# Antibody Fv variants against a Rhizobium DUF1476 domain-containing protein

Target, a DUF1476 domain-containing protein from Rhizobium: MADLGDRKKAMEDQYFQDAERSIKLKSRMDRLLAQWIAGLIGRDDVAGYGAEITDARFKGGGDAGVLSKAISDLQAAGQNVSEQDVSAKMSEFLVEAAGQP

Starting Fv, numbered sequentially along VH and along VL: VH: EVQLLESGGGVVQPGGSLRLSCAASGFTHGIYRMNWVRQAPGRGLEWVSAIIQALDLIYYADSVKGRFTISRDNSKNTLYLQMNSLRAEDTAVYYCAKVDLRLRDGRYYRGEVYWGQGTLVTVSS VL: DIVMTQSPLSLPVTPGEPASISCRSSQSLLRSDGRNGLDWYLQKPGQSPQLLIYLASNRASGVPDRFSGSGSGTDFTLKISRVEAEDVGVYYCMQTYGRFHTFGQGTRLEIK

The predicted pose of the binder on its target:
Amino acid sequence: MADLGDRKKAMEDQYFQDAERSIKLKSRMDRLLAQWIAGLIGRDDVAGYGAEITDARFKGGGDAGVLSKAISDLQAAGQNVSEQDVSAKMSEFLVEAAGQP
Amino acid sequence: EVQLLESGGGVVQPGGSLRLSCAASGFTHGIYRMNWVRQAPGRGLEWVSAIIQALDLIYYADSVKGRFTISRDNSKNTLYLQMNSLRAEDTAVYYCAKVDLRLRDGRYYRGEVYWGQGTLVTVSS
Amino acid sequence: DIVMTQSPLSLPVTPGEPASISCRSSQSLLRSDGRNGLDWYLQKPGQSPQLLIYLASNRASGVPDRFSGSGSGTDFTLKISRVEAEDVGVYYCMQTYGRFHTFGQGTRLEIK
Repeated sequence: MADLGDRKKAMEDQYFQDAERSIKLKSRMDRLLAQWIAGLIGRDDVAGYGAEITDARFKGGGDAGVLSKAISDLQAAGQNVSEQDVSAKMSEFLVEAAGQP
Repeated sequence: EVQLLESGGGVVQPGGSLRLSCAASGFTHGIYRMNWVRQAPGRGLEWVSAIIQALDLIYYADSVKGRFTISRDNSKNTLYLQMNSLRAEDTAVYYCAKVDLRLRDGRYYRGEVYWGQGTLVTVSS
Repeated sequence: DIVMTQSPLSLPVTPGEPASISCRSSQSLLRSDGRNGLDWYLQKPGQSPQLLIYLASNRASGVPDRFSGSGSGTDFTLKISRVEAEDVGVYYCMQTYGRFHTFGQGTRLEIK
């Protein structure tokens, strides 16, 4: 493992560190979101649904792509969950994801 | 096969605006950085702006910050550069470039790089 | 901004002979993972830039073995072991360490 001096230098190489931090955080958030929605829409294959959520992100949509898919899936299952409610949940899951080691 | 095609260049007066487009094909998935890079006539390359849409990350060079806006339309797989308050020094060929981000051993590193053929912007009174 | 300085800016070479281009950065490009955020590009006459070397020393796909990159920290070198006519063009180093990428001034390689 790198020592503290190496970590200080690493804080300055931001190009890859921004991406690495963001992908870890976004992946954790997407997993939590998928678990919540899978429960609401009755998907037993939670891991498979998680892959669908991640796919919406990596088709170049980012957070907006994930939100759009989540709303579409909830509506298709007849769930009465507003866009504001899903956005609030994504914010909650983002905070939870940021607290994980 | 990845292909990038820039368009939207032309002649414009100082203070004017243009929107450049970069139509992309041959990829729809993954983590990649889309870039605008410009080259003034007879000069070297200058990085302008970048976006990693999947991660909601956007960057600008100081020389264009506040005047240029990078964005992407996922439904059209098209990258844009909205250029406002144009100046003579913005005259250049503008290239778009795609840089893949690869994951290895839990770390990201740069993968393949693809360039378009460029589109010319001339800012002239 | 990280300033990238190349030398020489003009490099006339006889075909078959070696060439060497230096690139220096105003600050270290060495990342915490031991890799350097430094790429080399070639722009042939009338063409878009093409990647030659990434992370200081790795050849990009399809790049011949006669191209090699070395260096670490602030000092980097691109070497061509045996220059061929198709190698003419402008060579750029670019740092990818920061969020804001910057290029060197370019080195014009010409056949004598």

All structures and interface scores behind these outcomes were computed, not measured.

## Variant 1: VH 55

VH changed from L to Q at position 55, where leucine lay against target A19, S22 and I23. Predicted binding was far weaker than for the starting design. No reliable pose emerged, but a polar amide probably suited this largely nonpolar patch poorly.

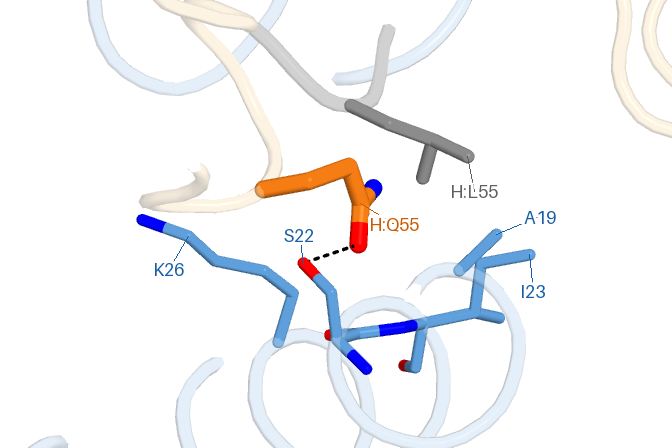
VH L to Q at position 55, with the old side chain gray, the new one orange, and target A19, S22, I23 and K26 blue. Each close-up shows one of several predicted models, with close polar atoms joined by dashes; the text counts only contacts that most of the models share.

## Variant 2: VH 30

The change was G to R at VH position 30, whose backbone hydrogen-bonded to that of target F58. It was predicted to be harmless but offered no gain, and was not kept. Arginine touched F58 and formed a salt bridge with target D55, perhaps offsetting the loss of the backbone bond and of VH H29's hydrogen bond to D55.

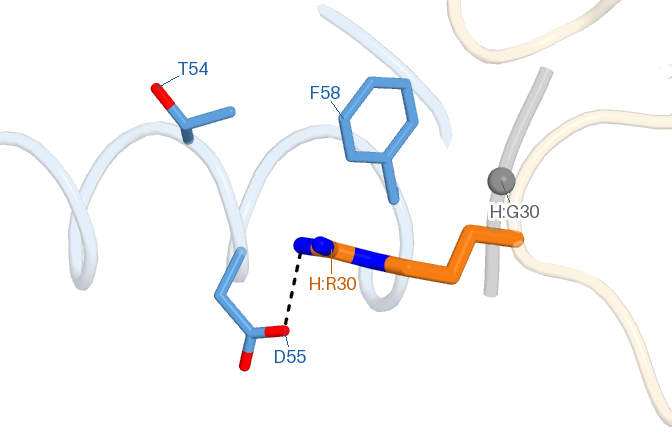
VH G to R at position 30, near target T54, D55 and F58.

## Variant 3: VH 107

VH went from R to W at position 107, where arginine formed a salt bridge with target E20. The modelled interface deteriorated sharply. The Fv could not be placed with confidence; losing the charge pair was a plausible cause.

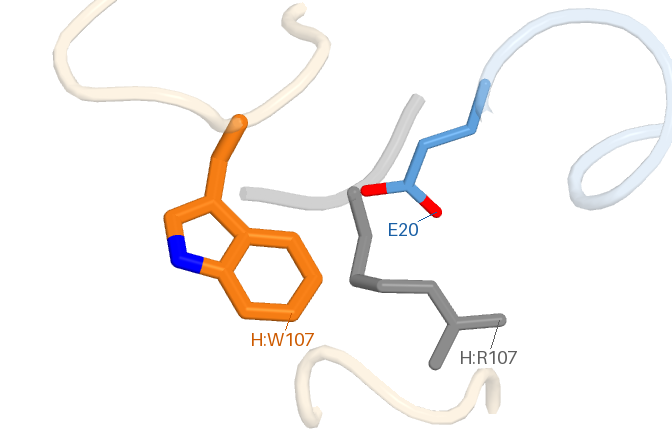
VH R to W at position 107, beside target E20.

## Variant 4: VH 56

This variant changed D to L at VH position 56. Aspartate had formed salt bridges with target K26 and R57 and a hydrogen bond to the backbone of target D63. Predicted affinity was much lower, and the pose was uncertain. Leucine's side chain can make none of those bonds, which likely explained the drop.

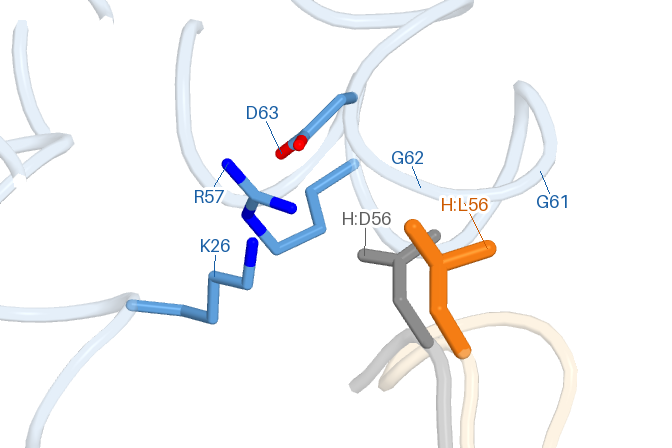
VH D to L at position 56, among target K26, R57 and D63.

## Variant 5: VH 59, 107 and 109

VH took three changes: Y to H at position 59, R to P at position 107 and Y to G at position 109. The old residues had, respectively, hydrogen-bonded to target D18, paired with E20 and grazed F16. The variant was far inferior by the score and had no dependable pose. Proline and glycine may have disturbed CDR-H3, though no single change could be blamed.

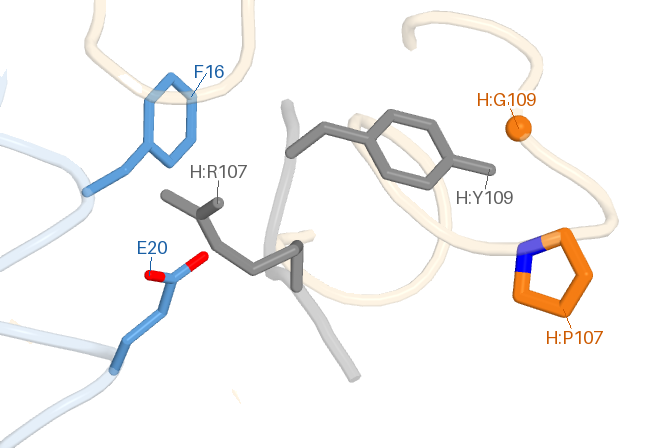
VH R to P at position 107 and Y to G at position 109, overlaid on the earlier design's pose near target F16 and E20.

## Variant 6: VH 33

VH changed from R to A at position 33, where arginine rested against target Y15. The modelled interface improved, and this variant replaced the start as the running best. Alanine hardly reached Y15, but VH Y59 now packed against that ring. Removing a long, charged side chain may have let the aromatic residues settle together.

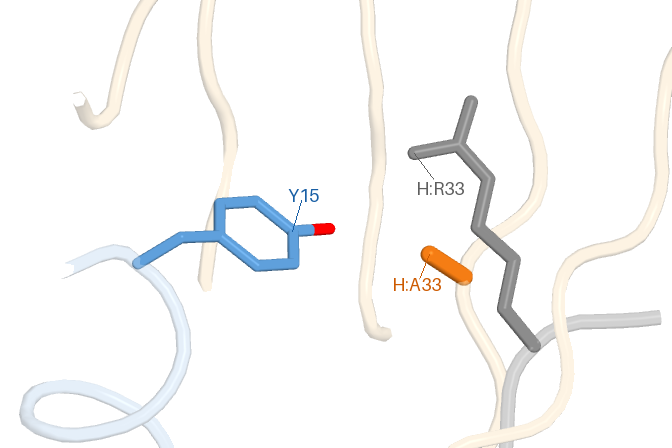
VH R to A at position 33, beside target Y15.

## Variant 7: VH 59

Next came Y to L at VH position 59, whose tyrosine touched target Y15 and hydrogen-bonded to D18. The change was predicted to be harmful and was dropped. Leucine kept the Y15 contact without the bond, suggesting that the hydroxyl mattered, although VH L55 also lost its backbone bond to target S22.

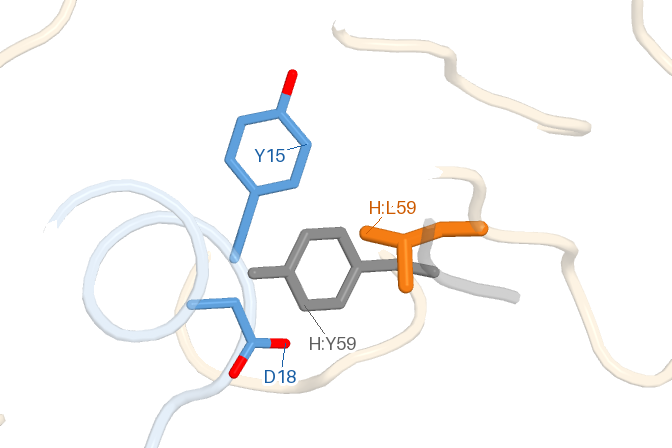
VH Y to L at position 59, near target Y15 and D18.

## Variant 8: VH 29, VL 97 and 98

VH H to F at position 29 accompanied VL Y to L at position 97 and G to R at position 98. Histidine had hydrogen-bonded to target D55 and tyrosine to the backbone of target E12, while glycine brushed target Y15. Predicted binding was weaker. Arginine reached target M11, but both earlier hydrogen bonds disappeared, possibly outweighing that gain.

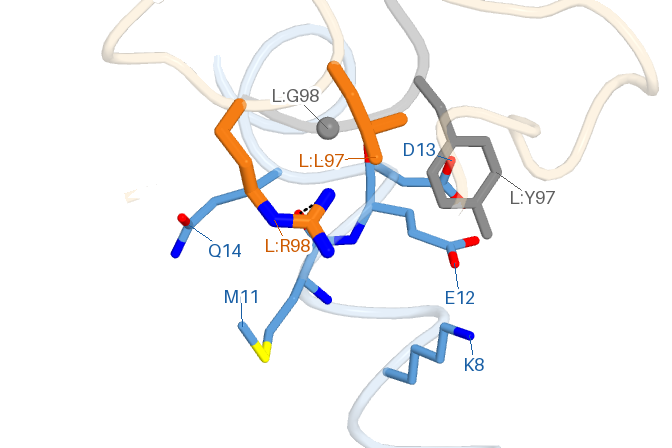
VL Y to L at position 97 and G to R at position 98, near target M11, E12 and D13.

## Variant 9: VH 29, 56 and 108

VH changed from H to W at position 29, D to Q at position 56 and Y to M at position 108. On the target, histidine had contacted D55 and K59, aspartate K26, R57 and D63, and tyrosine E20 and I23. The combination was superior by the score and became the running best.

Tryptophan kept the hydrogen bond to target D55 and added F58, while methionine lay against target F16, A19 and E20. Glutamine lost both salt bridges, so the benefit probably came from packing at one or both of the other positions.

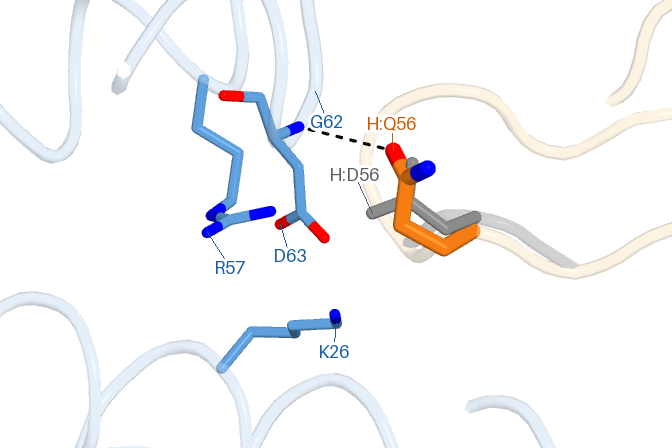
VH D to Q at position 56, among target K26, R57 and D63.

## Variant 10: VH 56

VH reverted from Q to D at position 56, where glutamine touched target K26 and hydrogen-bonded to the D63 backbone. Predicted affinity was higher, and aspartate was carried forward with VH W29 and M108. The salt bridges to target K26 and R57 returned, apparently outweighing any repulsion from D63. A combination that scores well can thus hide an unfavorable change.

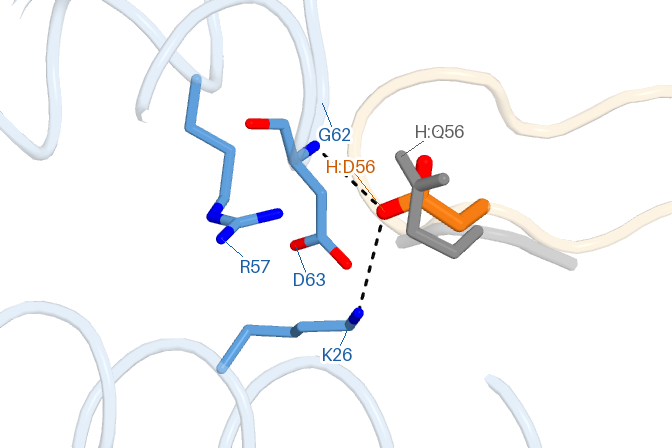
VH Q to D at position 56, among target K26, R57 and D63.

## Variant 11: VH 55 and 108, VL 101

The changes were VH L to Y at position 55, VH M to V at position 108 and VL H to Y at position 101. Leucine and methionine had together covered target F16, A19, E20, S22 and I23, and histidine had touched Y15. The modelled interface deteriorated.

VH Y55 reached toward target R57 and F58, VH V108 held only E20, and VL Y101 made no lasting contact. VH W29 and G30 also lost hydrogen bonds. Crowding and thinner packing may both have contributed.

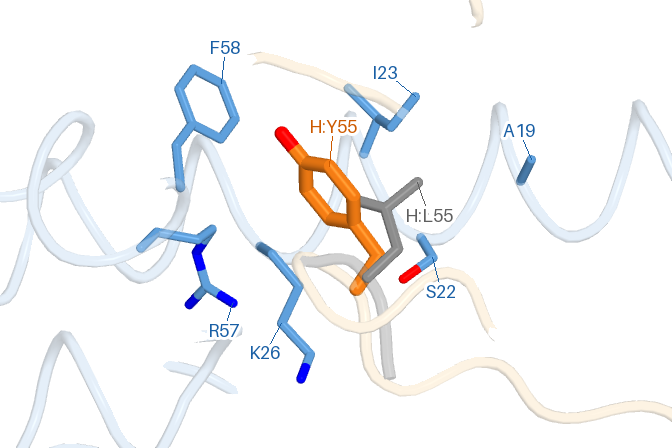
VH L to Y at position 55, near target I23, K26, R57 and F58.

## Variant 12: VH 33, VL 32 and 99

VH A to Y at position 33 joined VL S to H at position 32 and R to S at position 99. Alanine had grazed target Y15, serine had hydrogen-bonded to D13, and arginine had bonded to Q14 and D18. Together the changes were predicted to be harmful. VH Y33 and VL S99 touched target Y15 and VL H32 bonded to target Q17, seemingly a poor exchange for the earlier polar contacts.

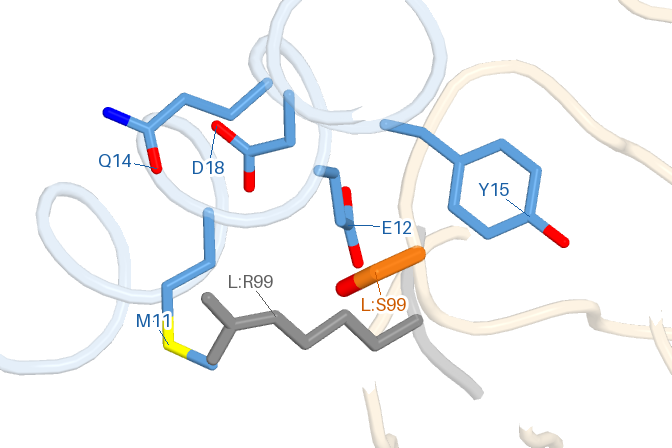
VL R to S at position 99, near target Q14, Y15 and D18.

## Variant 13: VH 30, VL 30 and 99

This variant combined VH G to S at position 30 with VL L to V at position 30 and R to Q at position 99. Glycine had bonded to the backbone of target F58 and arginine to target Q14 and D18; leucine had no stable contact. The result was inferior by the score.

Serine only brushed F58, valine stayed out of contact, and glutamine merely touched Q14. Losing the D18 salt bridge may have mattered here and in variant 12, but neither isolated it.

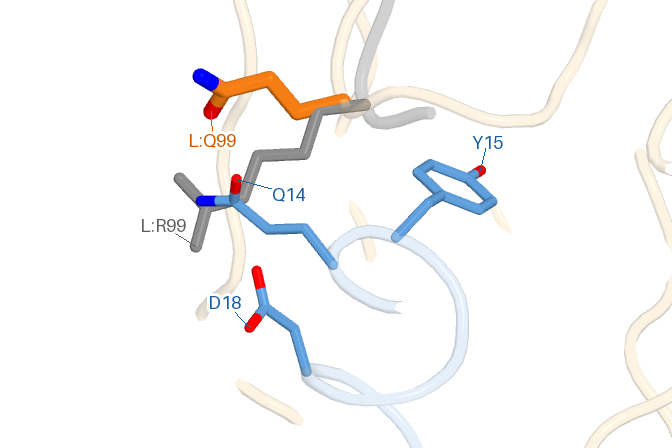
VL R to Q at position 99, near target Q14, Y15 and D18.

## Variant 14: VH 29

VH went from W to Y at position 29, where tryptophan hydrogen-bonded to target D55 and lay against F58. Predicted binding was essentially unchanged, and tryptophan stayed. Tyrosine made both contacts and also touched target K59, suggesting that either large aromatic hydrogen-bond donor could serve.

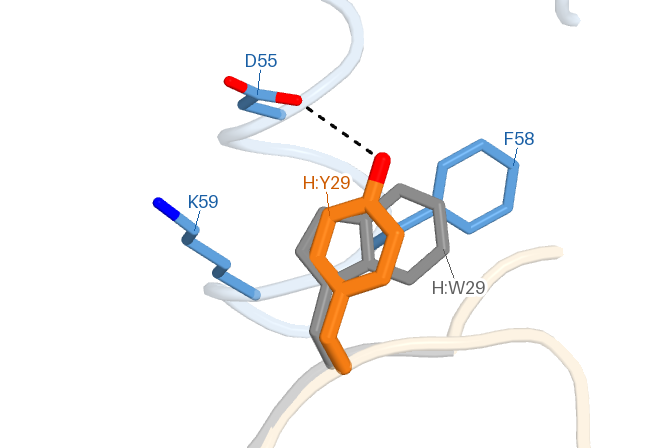
VH W to Y at position 29, near target D55, F58 and K59.

## Variant 15: VL 37

VL changed from G to V at position 37, which had no consistent target contact. The change was predicted to be helpful and joined the running best. Valine took over from VL R31 in touching target F16, and VL T96 gained contact with target Y15. The small hydrophobic side chain probably filled a gap beside the F16 ring.

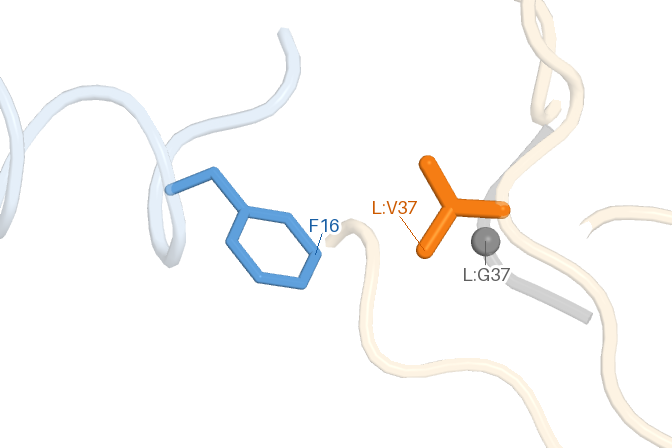
VL G to V at position 37, beside target F16.

## Variant 16: VH 56

The change was D to Y at VH position 56, where aspartate bonded to target K26, R57 and the D63 backbone. Predicted affinity was lower, so aspartate remained. Tyrosine only skimmed K26, and new contacts between VH N74 and target G61 apparently could not make up for the lost bonds.

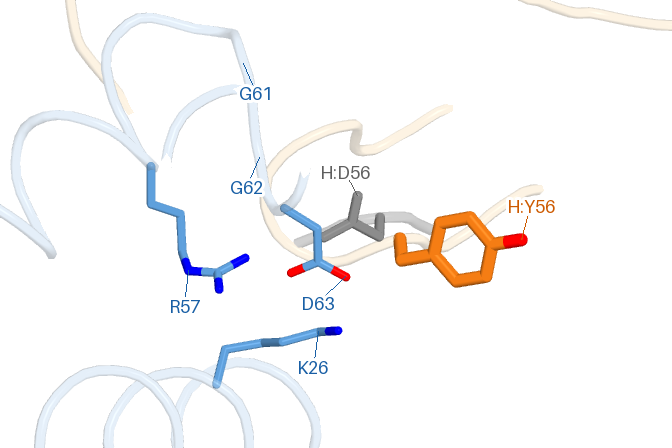
VH D to Y at position 56, among target K26, R57, G61 and D63.

## The overall best and what the predictions favored

Variant 15 was the overall best, with far stronger predicted binding than the start. It carried VH H to W at position 29, R to A at position 33 and Y to M at position 108, plus VL G to V at position 37.

Its sequence: VH: EVQLLESGGGVVQPGGSLRLSCAASGFTWGIYAMNWVRQAPGRGLEWVSAIIQALDLIYYADSVKGRFTISRDNSKNTLYLQMNSLRAEDTAVYYCAKVDLRLRDGRMYRGEVYWGQGTLVTVSS VL: DIVMTQSPLSLPVTPGEPASISCRSSQSLLRSDGRNVLDWYLQKPGQSPQLLIYLASNRASGVPDRFSGSGSGTDFTLKISRVEAEDVGVYYCMQTYGRFHTFGQGTRLEIK

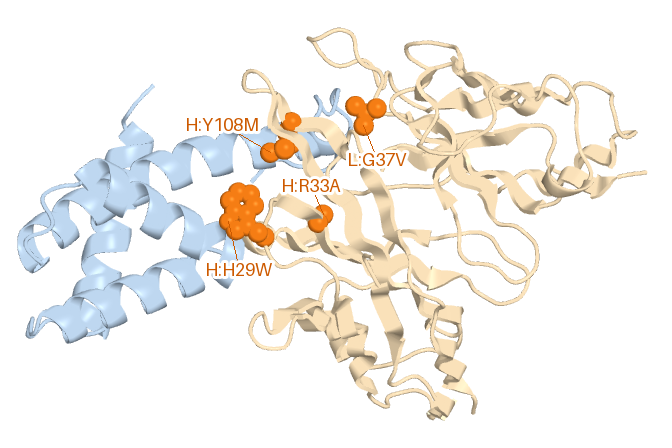
The final complex, with the target pale blue, the Fv pale orange and the side chains that differ from the start as orange spheres.

The predictions favored close nonpolar packing along the target helix from Y15 to I23. That meant leucine at VH 55, valine at VL 37, and a small alanine in place of arginine at VH 33. Methionine at VH 108 also fitted, though it was never tested alone. Beside target D55 and F58, tryptophan and tyrosine served about equally at VH 29.

Around that packing, the models preferred matched polar partners: VH D56 for target K26 and R57, VH R107 for target E20, and VH Y59 for target D18. Combined changes gave less direct support to VL Y97, along the target backbone, and VL R99, opposite target D18.

The changes to avoid, by these predictions, were glutamine at VH 55, leucine at VH 59, and uncharged replacements at VH 56 or 107.